Biochemist: How does an antibody grip a surface that mixes small helical side chains, charged groups and a loop with exposed backbone? That is the problem at this site on CutA, a cation tolerance protein from Actinomycetes.

The target sequence is: MTVHLVVTTATPDRKSGEQLAGSAVAARLAGTAQVVGPITSFFRHLGESGQGEEFNVTFKTTDARYAELEAHIIANHPWNKPEVTAVELVRGSADYLAWAEESTRRD

The starting antibody Fv is: VH: QVQLQESGPGLVKPSETLSLTCTVSGYSISDALLWGWIRQPPGKGLEWIGSIVYSRLAVYNPSLKTRVTISVDTSKNQFSLKLSSVTAADTAVYYCARQDRSGSGFRSRQRKAFDIWGQGTMVTVSS VL: QSALTQPPSASGSPGQSVTISCTGTSSEIGDNDYLSWYQQHPGKAPKLMIYEVSKRPSGVPDRFSGSKSGNTASLTVSGLQAEDEADYYCSSFLIGARTVFGGGTKLTVL

Folding the sequences together gives this model.
């Protein structure tokens, strides 16, 4: 049974979020991806509290492609150590899940 | 202190596979953003062959993609290049190089540049 | 994959300034801040001189400077010295973790 994932990162601007989403889909590392924002992020950076306007980027992929998707996000991200996390999709419509699996097949 | 050294046969016959290894010392190969292979034909410019990203994802120059494999062996602190079906056009100096993942904060910017290079090794394709 | 366009040669006298251009597309240069410059002396490996358009690694003198305007990146070498005679390559890091080099410029110190 194929394990489906939602993978999430955050970017400092819409352009970099759109570049990540578009390039991951084009490389067949994700079936779909979305850019949501602006959002307000709160964090610690270099020992100080911070906040900023960021963009949330989500990717629908499979467990089989996760390691490569993570590498792609990190390499193409503006930040050195970006947030890259995954949650499992426990259910989805059958037609979408079948399409997502085919769309992320290696070629 | 960080050093990269290319190794492999200096002479390869046409139609055979060129195989090179880059040995990394003074630095753990899994700490870098990516490791690249770049070549330079005699008297010509630099050409990026491909890279292995975060020890997981190989990306290649589209013009070479069908003939190139890049891999990593973390236990030996090495990464490798295989280029199949070589011709005289593949005669070049071959370099390995690192892009580091420097910076202390999660939001520190990446350089995305090759900061450490090997000295290069000449590979000649000839009968 | 196309190469970035550089003039094949440039020259200047000691103490003068020389600027080397590097031209590409908007995705390669205009809308891309991951631009680098490498210096290569004969028989030696390239050395990183500039990254992220205009930043210098530690140990690179400030007479090396980088800039960008539109789809053209520029390397300026001021206070030209004999040891600056070398080949210079621009480079762009593209989405998808690909790298493109320029064709190179031979800098001659007269």
């Amino acid at each position: 049974m194929t394990v489906h994932l939602v993978v999430t990162t955050a970017t400092p601007d819409r352009k970099s979020g759109e570049q990540l989403a578009g390039s991951a889909v084009a490389a067949r590392l994700a079936g779909t991806a979305q850019v949501v924002g602006p959002i307000t992020s709160f964090f610690r950076h270099l020992g100080e509290s911070g906040q900023g306007e960021e963009f949330n980027v989500t990717f629908k992929t499979t467990d089989a492609r996760y390691a490569e998707l993570e590498a792609h996000i990190i390499a193409n991200h503006p930040w050195n150590k970006p947030e890259v996390t995954a949650v499992e999709l426990v259910r989805g419509s059958a037609d979408y899940l079948a399409w997502a699996e085919e769309s992320t097949r290696r070629d | 202190q960080v050093q990269l050294q290319e190794s492999g046969p200096g002479l390869v016959k046409p139609s055979e596979t060129l195989s090179l290894t880059c040995t990394v010392s003074g630095y753990s190969i899994s700490d870098a953003l990516l490791w690249g292979w770049i070549r330079q034909p005699p008297g010509k410019g630099l050409e990026w062959i491909g890279s292995i990203v975060y020890s997981r994802l190989a990306v290649y120059n589209p013009s070479l993609k069908t003939r190139v494999t890049i891999s990593v062996d973390t236990s030996k602190n090495q990464f490798s290049l295989k280029l199949s079906s070589v011709t005289a056009a593949d005669t070049a100096v071959y370099y390995c190089a690192r892009q580091d993942r420097s910076g202390s904060g999660f939001r520190s910017r990446q350089r995305k540049a090759f900061d450490i290079w090997g000295q290069g090794t000449m590979v000649t394709v000839s009968s | 994959q196309s190469a970035l366009t550089q003039p094949p040669s440039a020259s200047g006298s000691p103490g003068q300034s020389v600027t080397i251009s590097c031209t590409g597309t908007s995705s390669e240069i205009g809308d891309n801040d991951y631009l680098s410059w490498y210096q290569q002396h004969p028989g030696k490996a390239p050395k990183l001189m500039i990254y992220e358009v205009s930043k210098r690694p530690s140990g690179v003198p400030d007479r090396f400077s980088g800039s960008k305007s539109g789809n053209t990146a520029s390397l300026t070498v001021s206070g030209l010295q004999a040891e600056d005679e070398a080949d210079y390559y621009c480079s762009s890091f593209l989405i998808g973790a690909r790298t493109v080099f320029g064709g190179g410029t031979k800098l001659t110190v007269l």

Structural biologist: It has to fit the nonpolar patches while satisfying the polar groups it covers. All structures and binding changes here are computed, and none is confirmed by measurement. Numbering is sequential along each chain, and each round is compared with the best design so far.

Biochemist: Start with light-chain A97Y. Tighter, looser or the same?

Structural biologist: Far looser, by prediction. Ala97 in CDR-L3 makes a backbone hydrogen bond with target Asn76, whereas the tyrosine variant has no reliable binding pose. A large ring may not fit so close to the helix. Alanine stays.

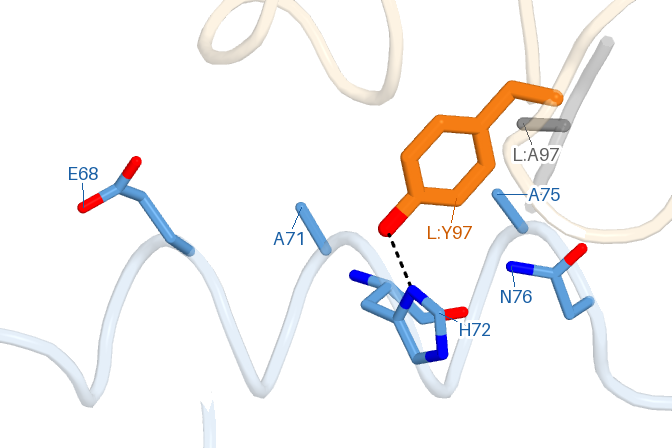
Light-chain A97Y near target His72, Ala75 and Asn76, with the old side chain gray, the new one orange and target residues blue. Each close-up shows one of several predicted models, with close polar atoms joined by dashes; the text follows the consensus of the predictions, so the two can differ.

Biochemist: Does heavy-chain Y54W make a better binder?

Structural biologist: A roughly equivalent one is predicted. Both rings lie against target Ala71 and Ile74 from CDR-H2. Tryptophan adds a hydrogen bond to target Glu70, and heavy-chain Arg101 gains one to the target's Asn80 backbone. Exposed hydrogen bonds compete with water, which may explain why tyrosine does as well and remains.

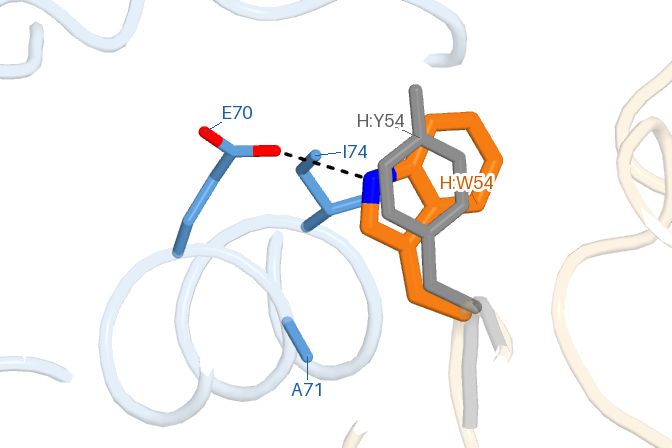
Heavy-chain Y54W with target Glu70, Ala71 and Ile74.

Biochemist: What follows from heavy-chain S102P with Q110K?

Structural biologist: Decline, as modelled. Both sit in CDR-H3. Proline loses Ser102's backbone hydrogen bond to target Asn80. Gln110 bonds to the target backbone at Ile74, His77, Pro78 and Trp79; lysine trades the Trp79 bond for one to Ala75, which heavy-chain Lys112 loses. Either replacement could be disturbing this network, and neither is kept.

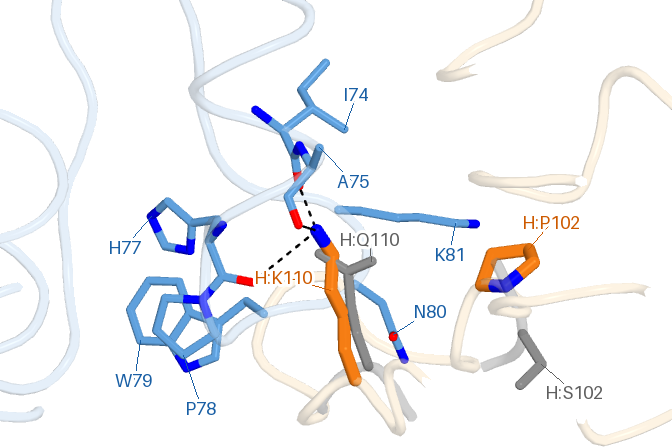
Heavy-chain Q110K and S102P with target Ile74, Ala75 and His77 through Lys81.

Biochemist: Does heavy-chain S102M with R107V strengthen or weaken the complex?

Structural biologist: It is predicted to weaken it greatly, leaving no trustworthy pose. Originally Ser102 bonds to target Asn80, while Arg107 rests against target Phe43 and Trp79 and forms salt bridges with Glu54 and Glu83. Valine lacks that reach and charge, though methionine may share the blame. Both are dropped.

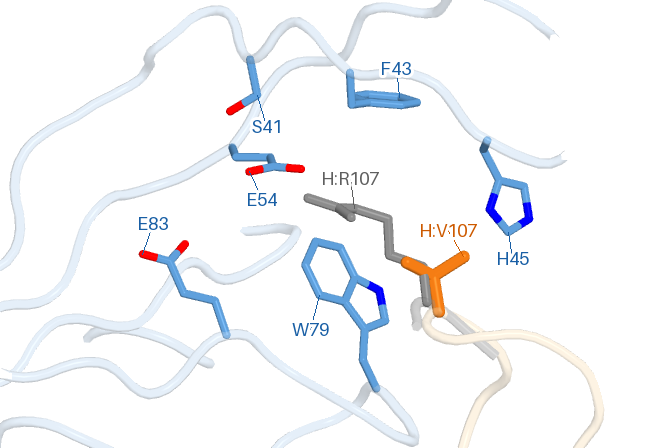
Heavy-chain R107V with target Phe43, Glu54, Trp79 and Glu83.

Biochemist: What is the verdict on heavy-chain L33I with F106A?

Structural biologist: Tighter, the predictions say. In CDR-H1, Leu33 sits against target Ile74 and Ala75, which isoleucine only grazes. In CDR-H3, alanine preserves Phe106's contact and backbone bond with target Lys81 and adds a backbone bond with Asn80. Shedding the ring may let the loop settle, but the replacements cannot be separated. This becomes the best design so far.

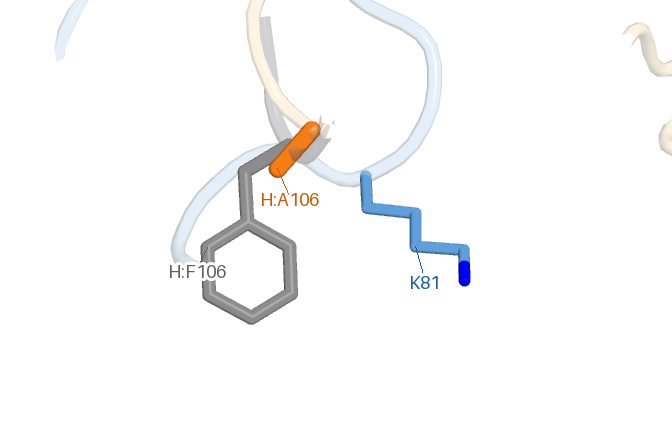
Heavy-chain F106A beside target Lys81.

Biochemist: How would you rate heavy-chain R101K with G105P?

Structural biologist: About equivalent in predicted binding. Arg101 in CDR-H3 lies near the like charge of target Lys81, and lysine just brushes Asn80. Proline leans on target Leu46, which glycine hardly reaches, and heavy-chain Ser108 and Arg109 gain backbone bonds to target Asn80. The added contacts bring no clear benefit, so the pair is left out.

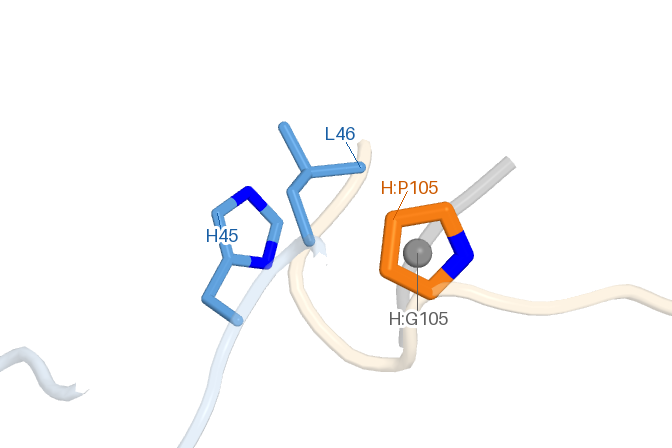
Heavy-chain G105P near target His45 and Leu46.

Biochemist: And the consequence of light-chain G96N?

Structural biologist: Essentially none is predicted. Gly96 in CDR-L3 makes a backbone hydrogen bond to target Asn76, while asparagine only skims that residue. The bond appears dispensable, but with nothing gained, glycine stays.

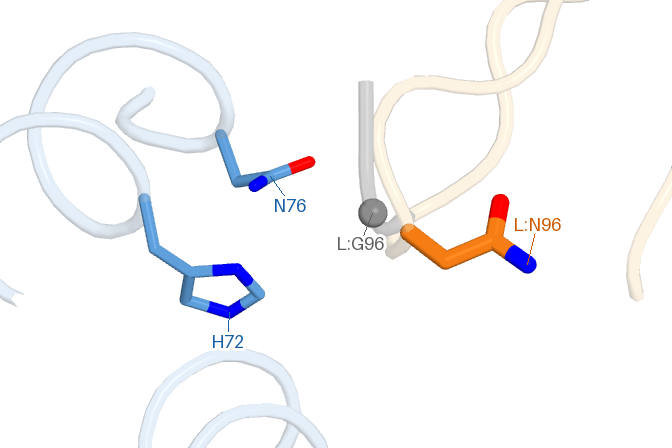
Light-chain G96N with target His72 and Asn76.

Biochemist: Does heavy-chain R107S strengthen or weaken binding?

Structural biologist: It weakens predicted binding sharply. Arginine here lies against target Phe43, His45 and Trp79 and pairs with Glu54; serine retains only the Trp79 contact. This single replacement suggests that a long, positive side chain suits a patch of aromatic rings beside an acid. Arg107 is retained.

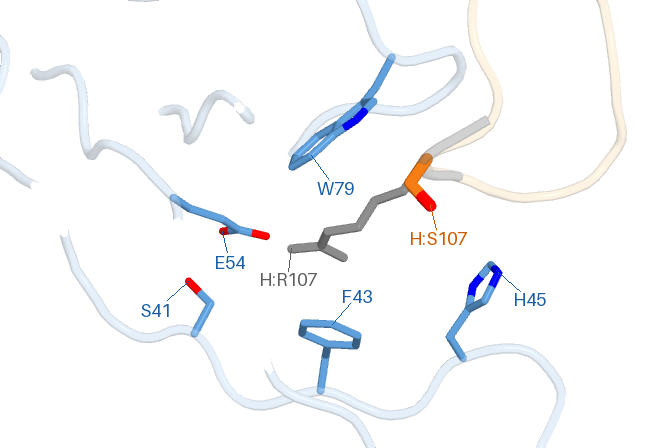
Heavy-chain R107S with target Phe43, His45, Glu54 and Trp79.

Biochemist: Is heavy-chain Y54R tighter or looser?

Structural biologist: Tighter in the modelling, and it joins the best design so far. In this background tyrosine contacts only target Ile74, whereas arginine spans Ala71 and Ile74, although heavy-chain Val53 loses contact with target Ala75. Positive charge might suit this acid-bearing helix, but no salt bridge appears. Tryptophan covers the same residues without benefit, so contacts alone do not explain the gain.

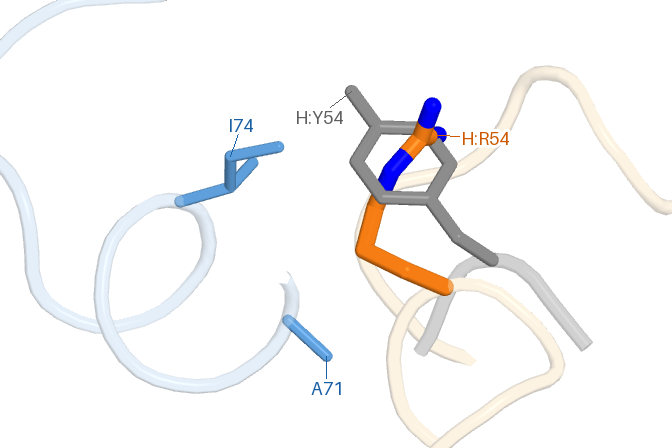
Heavy-chain Y54R with target Ala71 and Ile74.

Biochemist: Is the design a better or worse binder with heavy-chain S104F and A106L?

Structural biologist: A worse binder, by prediction. Phenylalanine reaches target Leu46, which serine scarcely meets. Leucine still touches target Lys81 but loses alanine's backbone bonds with Asn80 and Lys81. Those bonds may be worth more than added nonpolar contact, though either replacement could be responsible. Neither goes forward.

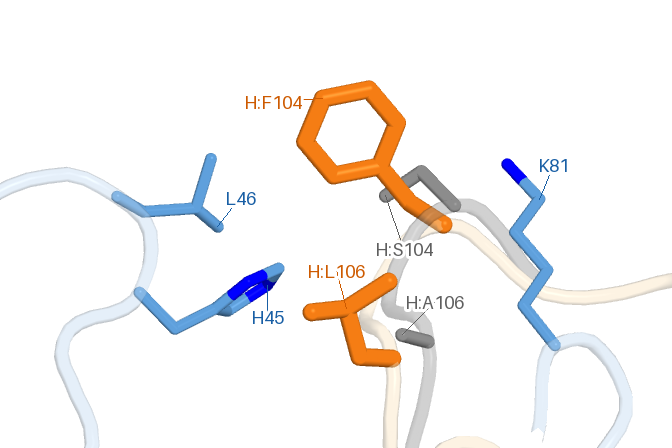
Heavy-chain A106L and S104F with target His45, Leu46 and Lys81.

Biochemist: A verdict on light-chain F93D with A97F?

Structural biologist: Decline, and the predicted drop is steep, with no dependable pose. Beforehand, Phe93 in CDR-L3 lightly touches target Ala75 and Asn76, and Ala97 bonds to Asn76 through its backbone. A ring at 97 again may be too bulky, though the new negative charge could also hurt. Both are discarded.

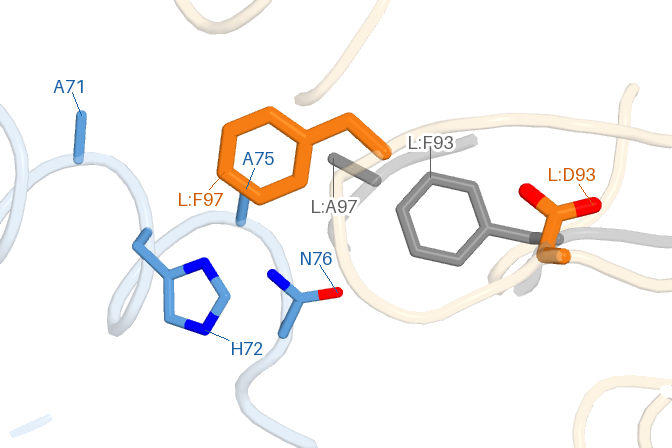
Light-chain A97F and F93D with target Ala71, His72, Ala75 and Asn76.

Biochemist: What do heavy-chain R56V and R101K do to the complex?

Structural biologist: They are predicted to strengthen it, and both enter the best design so far. Arg56 in CDR-H2 rests on target Ala67, while valine only grazes Ala67, Glu68 and Ala71. Lys101 contacts target Asn80 and Lys81, just as arginine does in this background. These contacts offer no clear explanation, and neither replacement can take the credit alone.

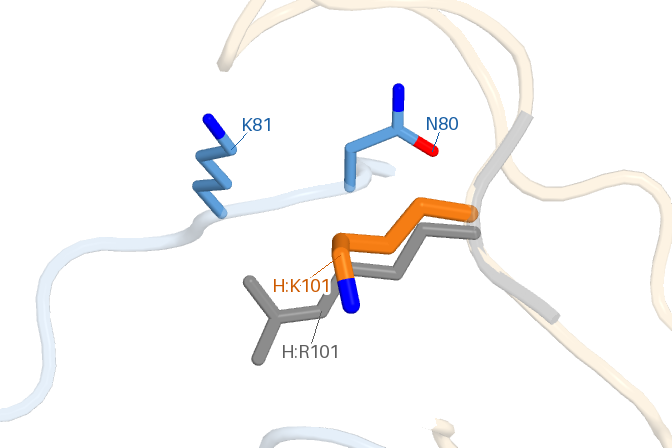
Heavy-chain R101K with target Asn80 and Lys81.

Biochemist: Your verdict on heavy-chain K112R?

Structural biologist: Much looser, as computed. Lys112 in CDR-H3 hydrogen-bonds to the target backbone at Ala75 and His77, where the helix ends. Arginine bonds to Asn76 and His77 instead and presses against Asn76. The charge is unchanged, so the compact ammonium group probably fits these carbonyls better than a broad guanidinium does. Lysine stays.

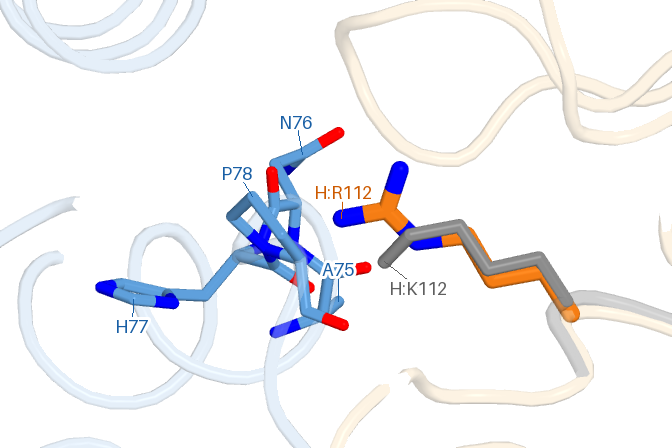
Heavy-chain K112R with target Ala75, Asn76, His77 and Pro78.

Biochemist: How do you evaluate heavy-chain S55L with K101R?

Structural biologist: As about equivalent in predicted affinity, so neither is adopted. Position 55 in CDR-H2 makes no lasting target contact with either side chain. Arg101 keeps lysine's contacts with target Asn80 and Lys81 and adds a bond to the Asn80 backbone. Position 101 seems to accept either basic residue.

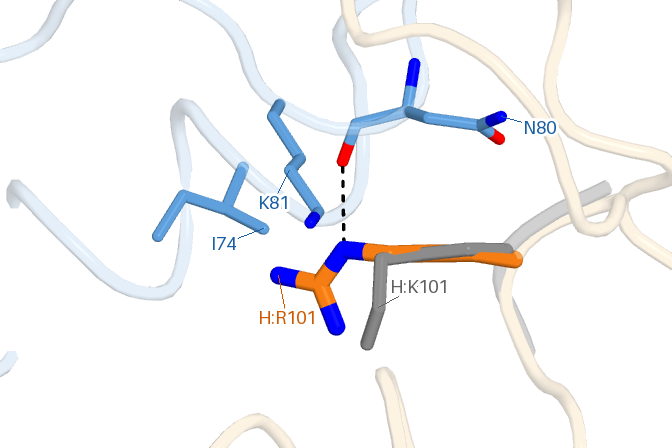
Heavy-chain K101R with target Ile74, Asn80 and Lys81.

Biochemist: What is the consequence of heavy-chain V53L with L57E?

Structural biologist: A predicted decline. In CDR-H2, Leu53 extends valine's contact with target Ala71 to Ala75, and Val56 gains contact with target Ala67 and Glu68. However, Leu57 fits against target Glu68, Ala71 and His72, which glutamate hardly engages. Lost nonpolar contact and an acid near Glu68 are plausible causes, though Leu53 may contribute. Both are set aside.

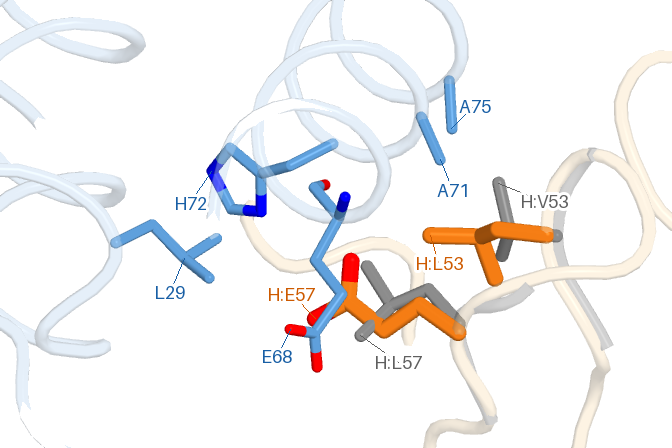
Heavy-chain L57E and V53L with target Glu68, Ala71, His72 and Ala75.

Biochemist: Does light-chain Y34K strengthen or weaken the complex?

Structural biologist: It weakens it in the prediction. Tyr34 in CDR-L1 just brushes target Pro78, and lysine makes no consistent contact. So small a loss hardly explains the result; the ring may help support neighboring antibody loops. Tyrosine is kept.

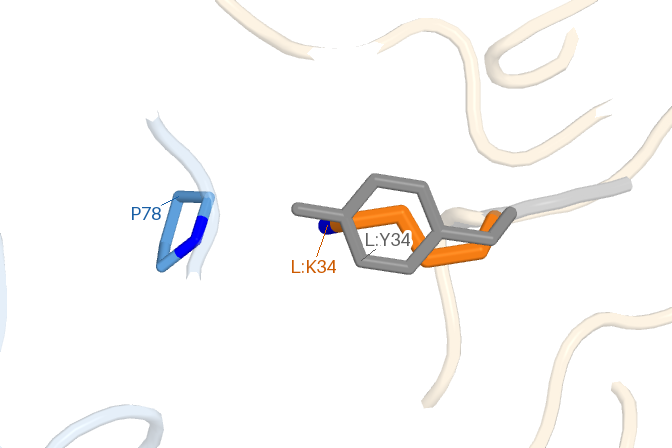
Light-chain Y34K near target Pro78.

Biochemist: Which design is best overall?

Structural biologist: The one carrying heavy-chain L33I, Y54R, R56V, R101K and F106A, with the light chain unchanged. It is predicted to bind far better than the start, with a confidently modelled interface.

Its sequence is: VH: QVQLQESGPGLVKPSETLSLTCTVSGYSISDAILWGWIRQPPGKGLEWIGSIVRSVLAVYNPSLKTRVTISVDTSKNQFSLKLSSVTAADTAVYYCARQDKSGSGARSRQRKAFDIWGQGTMVTVSS VL: QSALTQPPSASGSPGQSVTISCTGTSSEIGDNDYLSWYQQHPGKAPKLMIYEVSKRPSGVPDRFSGSKSGNTASLTVSGLQAEDEADYYCSSFLIGARTVFGGGTKLTVL

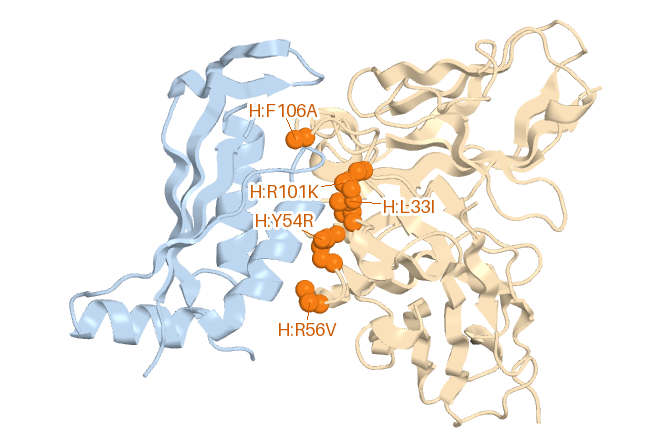
The whole final complex, with the target pale blue, the binder pale orange and side chains that differ from the start as orange spheres.

Biochemist: So what does this target want from a binder?

Structural biologist: The predictions favor a CDR-H3 that follows the target backbone from Ile74 to Lys81. That means heavy-chain Gln110 and Lys112 as hydrogen-bond donors, with small residues at 102, 105, 106 and 108 bonding through their own backbone. Heavy-chain Arg107 supplies the reach and charge for target Phe43, His45, Trp79 and Glu54.

Along the target helix around Ala71 and Ala75, they favor aliphatic side chains at heavy-chain 33, 53 and 57, with arginine at 54. Light-chain Ile95 covers target Gln19, Ser23 and Asn76, light-chain Ala97 bonds to Asn76, and light-chain Asp31 bonds to target Lys15.

They argue against shortening heavy-chain Arg107, arginine at heavy-chain 112, rings at light-chain 97 and lysine in place of light-chain Tyr34. Paired replacements also caution against bulk at heavy-chain 106 and an acid at heavy-chain 57. Precise fit to the target backbone appears to matter more than simply adding contacts.